Student: Which surface of the target does this binder cover? The target is a GGDEF domain-containing protein from Burkholderiales, and the design is a 63-residue minibinder.

Target sequence: MTERKRIEGELQEFATIDFLTQLPNRRHFVERIEQELARIRRADSRPAAVLTFDLDHFKTINDTWGHAMGDHALRCFAALLRNALQKHDFAGRIGGEEFAVVLPDASLDTATRFARRIQHQITETALLDGNQTIALTVSVGIALMHATDASADLSLLRSDGALYRAKERGRNRIECY

Starting binder: MTDEEFEELLESYKKELGPLRDLREQILRTAVQRFTKAGDFASLDKFIAQFAEIVEQRKRDAQ

Tutor: The binder's second and third helices lie across a mostly helical surface, where exposed leucines are bordered by charged residues and a loop. All the structures and binding effects we discuss come from computation rather than measurement.

Student: Binder R21 sits in a loop and has no lasting contact with the target. Does the replacement R21T improve the predicted fit?

Tutor: Yes, predicted binding improves, and this candidate becomes the baseline, the best design so far. T21 only grazes target D160, but binder L23 now rests against that residue. The benefit may be indirect, with the loop helping to seat helix 2.

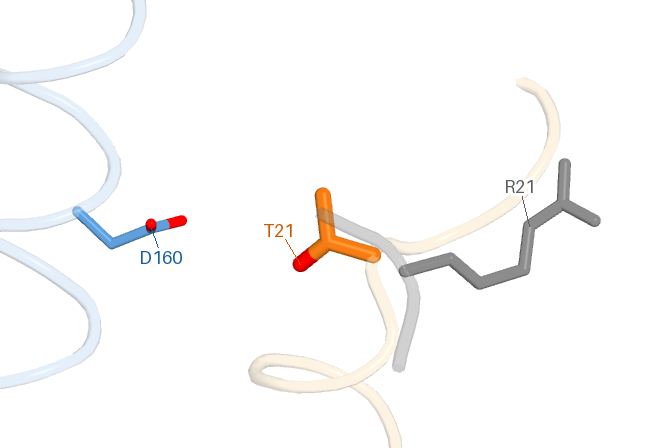
R21T beside target D160, with the old side chain gray, the new one orange and the target blue. Only one of the repeated predictions is pictured each time, with dashes for its possible hydrogen bonds; the discussion ignores those that don't recur across predictions.

Student: Binder I54, in helix 3, lies against target L154, L157 and R158. True or false: I54L is expected to cost some binding.

Tutor: True, so I54 stays. Leucine reaches target Y177 but loses L154. Moving the side chain's branch point probably spoils the fit against the target's leucines.

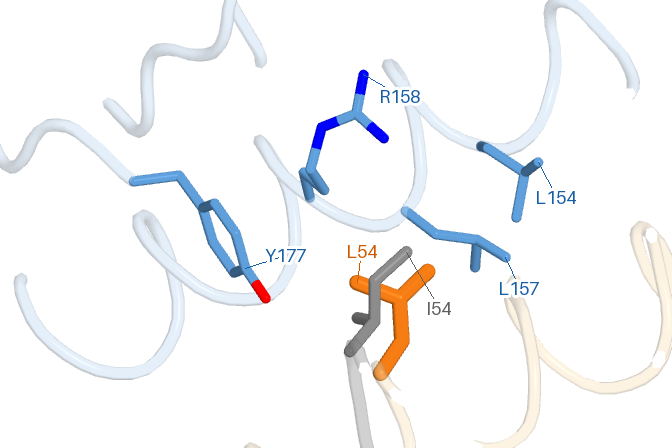
I54L with target L154, L157, R158 and Y177.

Student: Binder D61, in helix 3, leans on target R165 and forms a salt bridge with it. Is D61Q bad news for binding?

Tutor: No, the prediction is neutral, and the baseline keeps D61. Glutamine hydrogen-bonds to R165 instead, which, along with new packing elsewhere, may offset the lost charge pair.

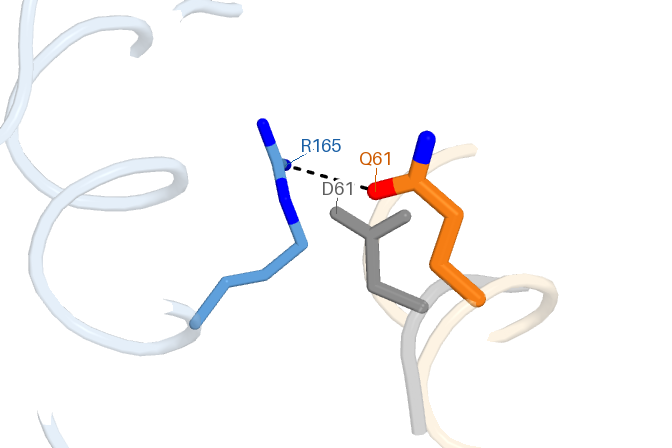
D61Q with target R165.

Student: Back to I54 and its contacts with target L154, L157 and R158. Would you keep I54M or drop it?

Tutor: Drop it; predicted binding suffers badly. Like leucine, methionine gains target Y177 and loses L154. A long, flexible chain seems a poor substitute for compact isoleucine, and binder L23 also leaves target D160.

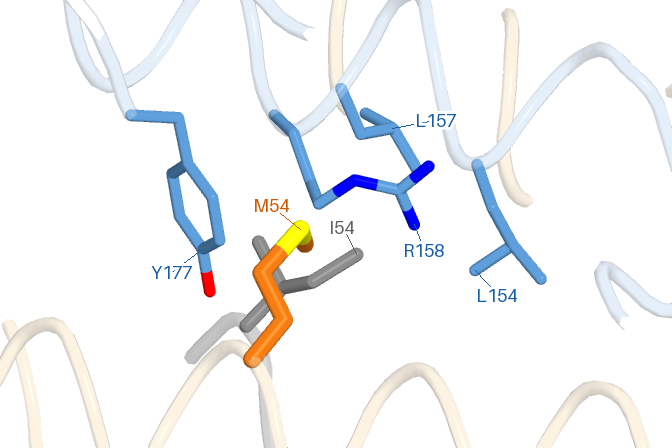
I54M with target L154, L157, R158 and Y177.

Student: Binder F35, in helix 2, just brushes target A150 and S151. Does F35Y make it bind better?

Tutor: No, it is predicted to bind worse, so F35 stays. Tyrosine hydrogen-bonds to the backbone of target A150, while binder D61 loses its packing against target R165. The new bond may not repay the cost of stripping water from the hydroxyl.

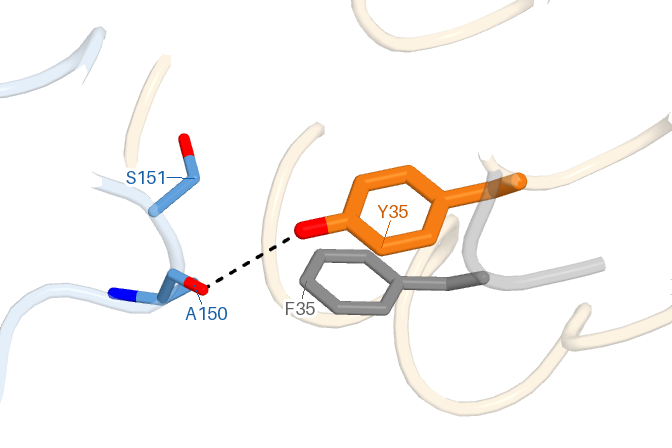
F35Y with target A150 and S151.

Student: Binder Q33, also in helix 2, makes no persistent target contact. Would Q33Y bind better or worse than the baseline?

Tutor: Neither; predicted binding is about the same, and Q33 stays. Tyrosine does not engage the target either, which probably explains the indifference despite some added packing elsewhere.

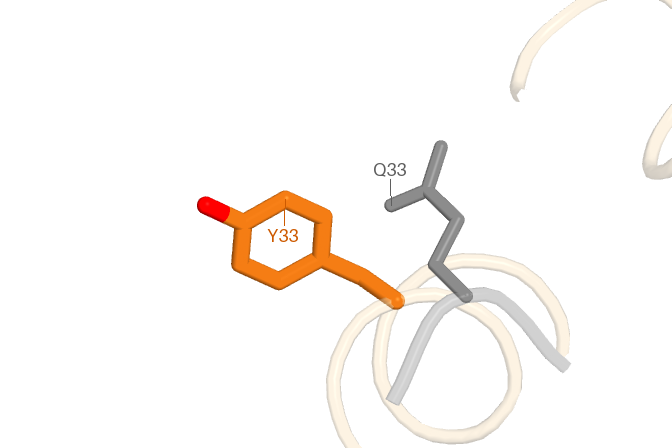
Q33Y, with no target residue near enough to draw.

Student: In helix 3, F47 touches target A150 and L154, while I54 touches L154, L157 and R158. Do F47M and I54V together improve complementarity?

Tutor: No, computed binding worsens, and neither is kept. M47 holds target L154 but loses A150, while V54 gives up L154 and R158, keeps L157 and gains Y177. Trimming both side chains plausibly loosens the hydrophobic core of the interface, though this candidate cannot divide the blame.

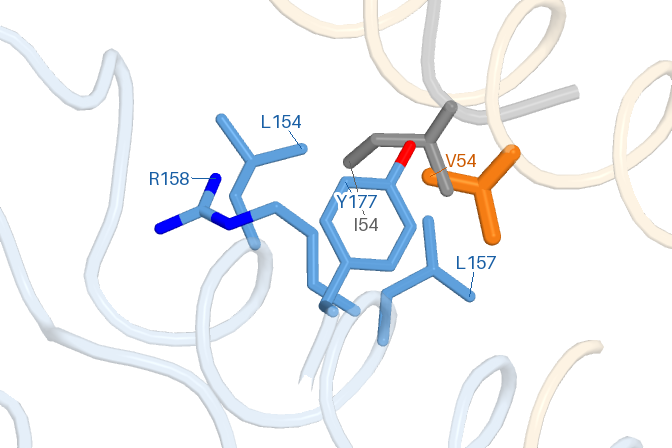
I54V with target L154, L157, R158 and Y177.

Student: Binder R34 forms a salt bridge with target E34, and binder Q57 rests on target Y177. True or false: R34Y with Q57K would cost some binding.

Tutor: True, predicted binding falls, and both are discarded. Y34 has no stable target contact, and K57, though still on Y177, brings positive charge near target R165. Lost attraction, added repulsion or both could be responsible.

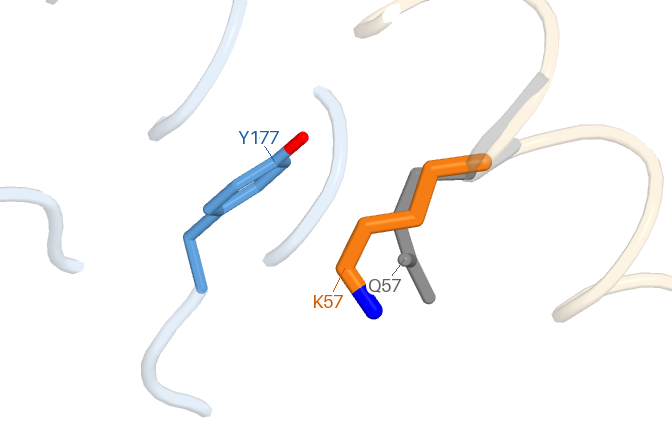
Q57K with target Y177.

Student: Neither D3 in helix 1 nor A31 in helix 2 touches the target consistently. Is D3A with A31R bad news?

Tutor: No, it is neutral in the prediction, so the baseline stands. A3 remains out of contact, while R31 forms salt bridges with target E34 and D153 and touches S151. However, binder R24 and I27 both leave target L157, so lost packing may cancel the electrostatic gain.

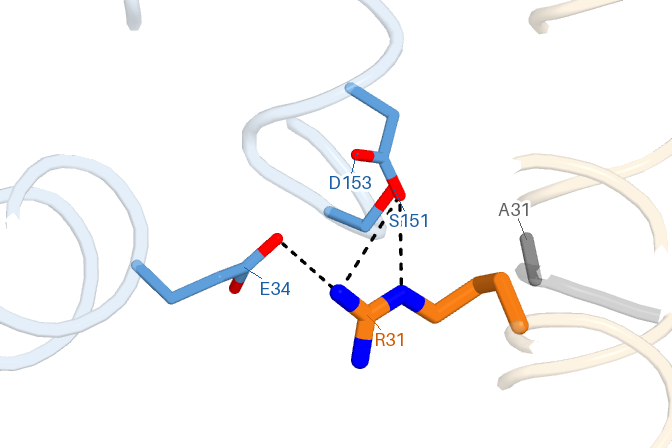
A31R with target E34, S151 and D153.

Student: Binder Q26, in helix 2, lies against the target's R26. Would you keep Q26W or drop it?

Tutor: Keep it; predicted binding improves, and W26 joins T21 in the baseline. Tryptophan spreads across target R26, R27 and V30. Its broad ring likely suits both the valine and the long arginine side chains.

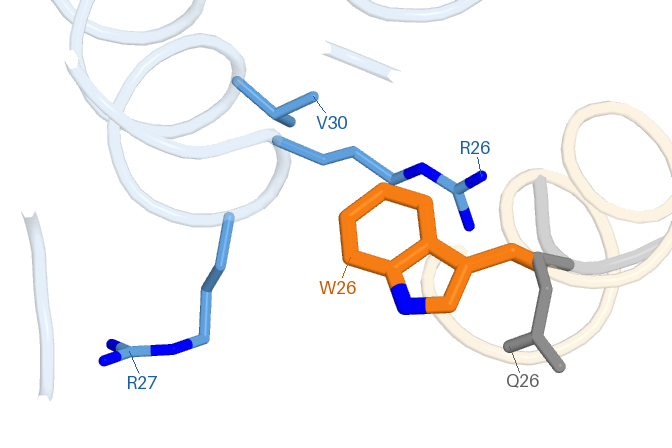
Q26W with target R26, R27 and V30.

Student: In this baseline, binder F47 sits on target L154. Does F47M alone make it bind better?

Tutor: No, modelled binding is far worse, so F47 stays. Methionine still touches target L154 and adds A150, so its contacts alone don't explain the drop. The rigid ring may help position the helices, since binder D22, L23 and W26 also lose contacts.

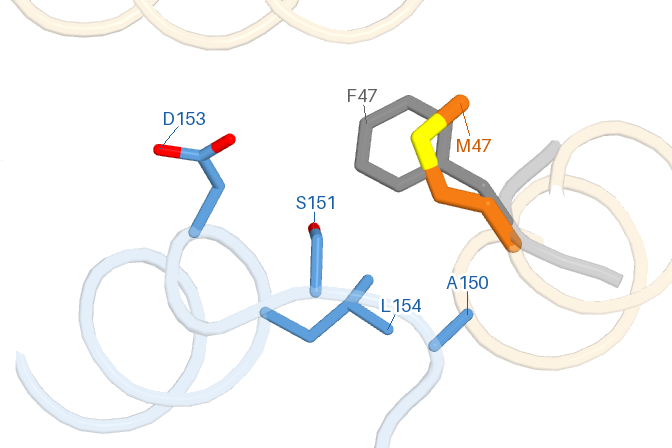
F47M with target A150, S151, D153 and L154.

Student: Binder D22, in helix 2, makes a salt bridge with target R26. Would D22N bind better or worse than the baseline?

Tutor: Worse, by prediction, so D22 stays. Asparagine is similar in size but uncharged, and hardly reaches target R26. That suggests the charge is what helps here.

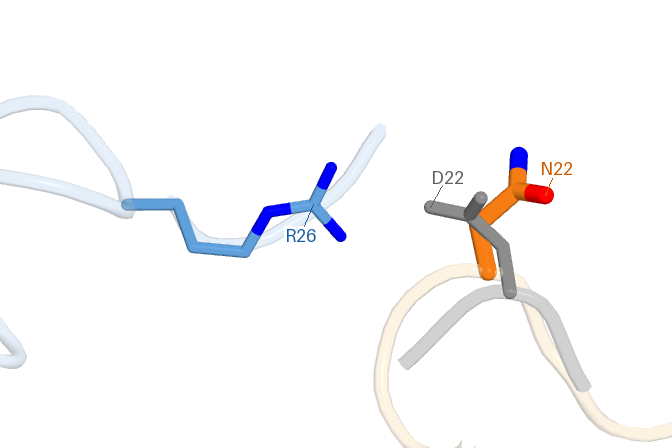
D22N with target R26.

Student: Its neighbor L23 nestles against target R26, L156 and D160. Does L23D improve complementarity?

Tutor: No, predicted binding worsens, and L23 is retained. Aspartate keeps only target R26, and binder D22 loses its salt bridge. A short, charged side chain probably fits poorly beside the target's nonpolar L156 and acidic D160.

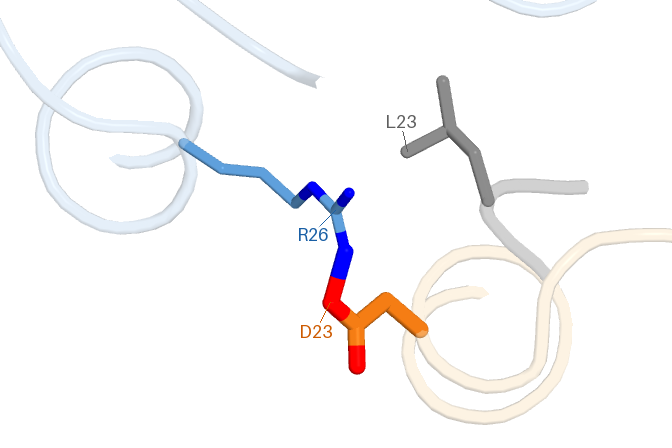
L23D with target R26, the old binder laid onto the new pose.

Student: Binder Q50, in helix 3, hydrogen-bonds to the backbone of target T148 and A150 and touches D149 and L154. True or false: Q50H would cost some binding.

Tutor: True, and the predicted loss is large, so Q50 stays. Histidine retains only target L154, and binder K46 also loses its bond to target T148. The ring apparently cannot reproduce the reach and geometry of glutamine's amide against this loop.

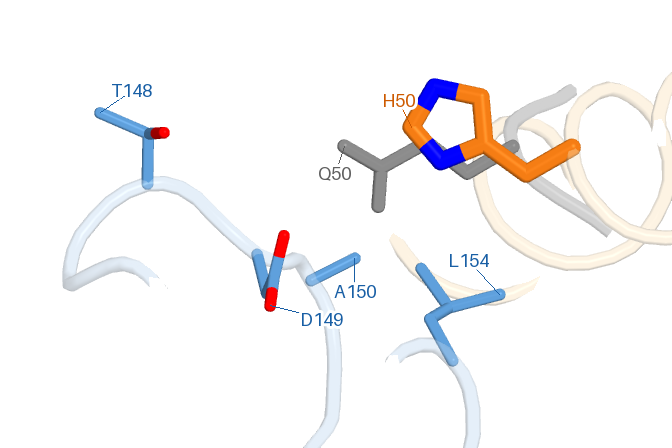
Q50H with target T148, D149, A150 and L154.

Student: Binder T30, in helix 2, has no regular partner on the target. Is T30G bad news for binding?

Tutor: No, computed binding hardly moves, and the baseline keeps T30. Glycine has no partner either. Binder I27 and F35 slip off target L156 and S151, respectively, suggesting that those contacts contribute little.

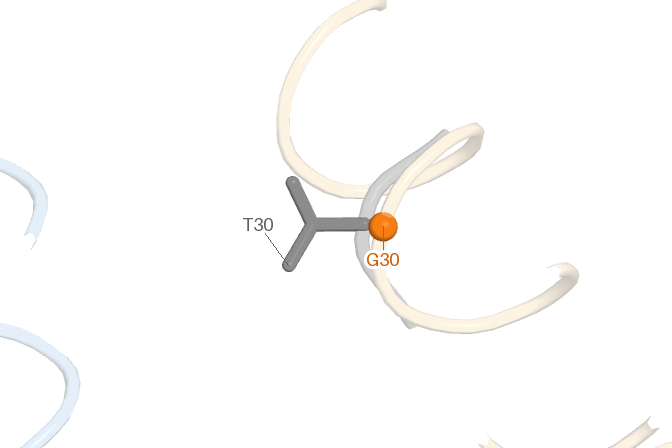
T30G, with no target residue near enough to draw.

Student: Binder F51 lies on target L157, and binder D61 packs and pairs its charge with target R165. Would you keep F51G with D61F or drop it?

Tutor: Drop it; predicted binding falls sharply. G51 merely skims target L154, and F61 touches R165 without a salt bridge. Since D61Q is tolerated, losing the F51 ring is the likelier cause, but neither replacement is tested alone.

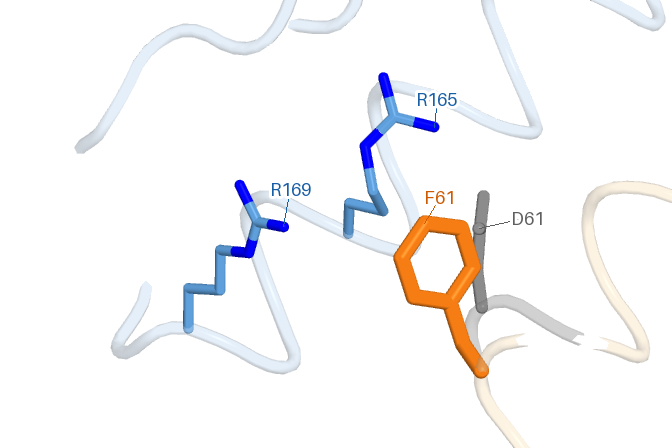
D61F with target R165 and R169.

Student: Binder W26 covers target R26, R27 and V30, while binder I27 meets target D153, L156 and L157. Do W26K and I27K together make it bind better?

Tutor: No, it is expected to bind worse, and both are rejected. The binder shifts position, K26 loses steady contact, and K27 only grazes target V30 and D153. The lysines probably sacrifice nonpolar packing, and the target's arginines may repel K26, but their effects cannot be separated.

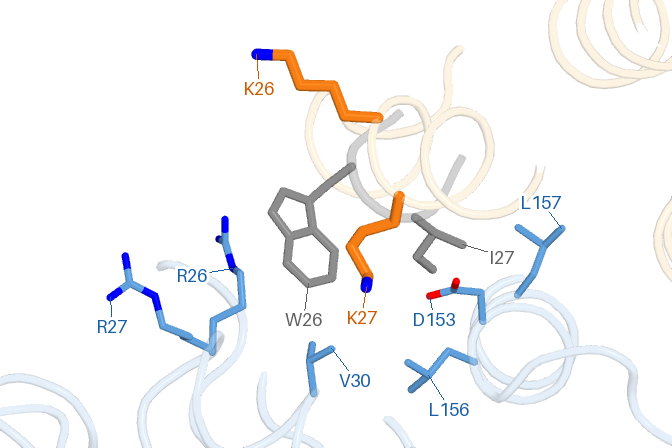
W26K and I27K with target R26, R27, V30, D153, L156 and L157.

Student: In helix 2, R24 rests on target L157, and A31 now lightly touches target S151 and D153. Would R24E with A31N bind better or worse than the baseline?

Tutor: Far better in the prediction, so both are carried forward. E24 still rests on target L157, while N31 hydrogen-bonds to S151 and D153. A short amide may fit there without disturbing the L157 packing, although neither replacement can be credited alone. The gain comes even though binder D22 loses its salt bridge with target R26.

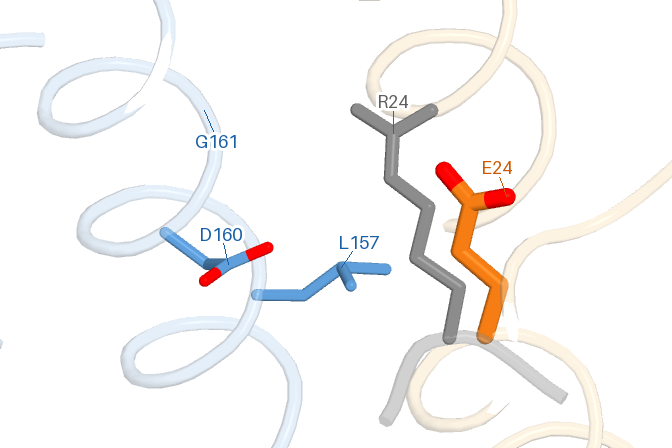
R24E with target L157, D160 and G161.

Student: Which design comes out best overall?

Tutor: That candidate, which carries R21T, R24E, Q26W and A31N. It is predicted to bind far better than the starting design, and its interface is modelled with confidence.

Final binder: MTDEEFEELLESYKKELGPLTDLEEWILRTNVQRFTKAGDFASLDKFIAQFAEIVEQRKRDAQ

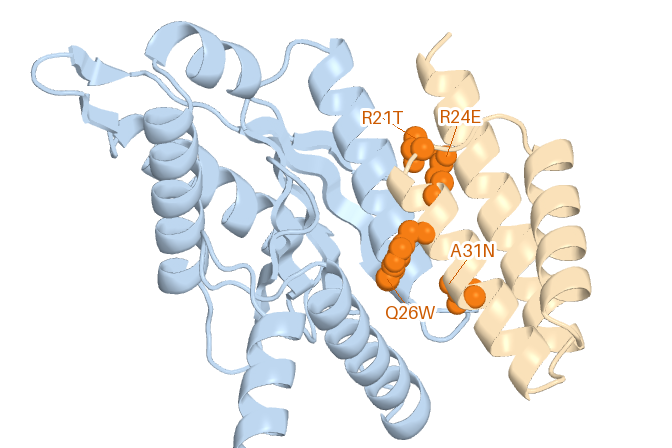
The whole final complex, with the target pale blue, the binder pale orange and the side chains that differ from the start as orange spheres.

Student: So what does this target want from a binder?

Tutor: The predictions favor a closely fitted hydrophobic center, with binder L23, I27, F47, F51 and I54 covering target L154 and L157. Shape matters: phenylalanine is preferred to methionine at 47, and isoleucine to leucine or methionine at 54. A broad aromatic at binder position 26 extends the packing over target R26 and V30.

Around that center, they favor well-placed polar groups. Binder Q50 and K46 bond to the backbone of the target's loop, N31 meets target S151 and D153, and binder R34 and D61 pair with target E34 and R165, though glutamine also serves at 61. Threonine at 21 is favored, as is E24 in combination with N31. Aspartate beats asparagine at 22, although its salt bridge is absent from the final design.

They argue against shrinking or charging the hydrophobic center, swapping the amide at 50 for histidine, adding a hydroxyl to F35, or combining a lost bridge to target E34 with positive charge near target R165. Replacements at binder positions 30 and 33 offer little, and a new hydrogen bond or salt bridge does not by itself ensure better predicted binding.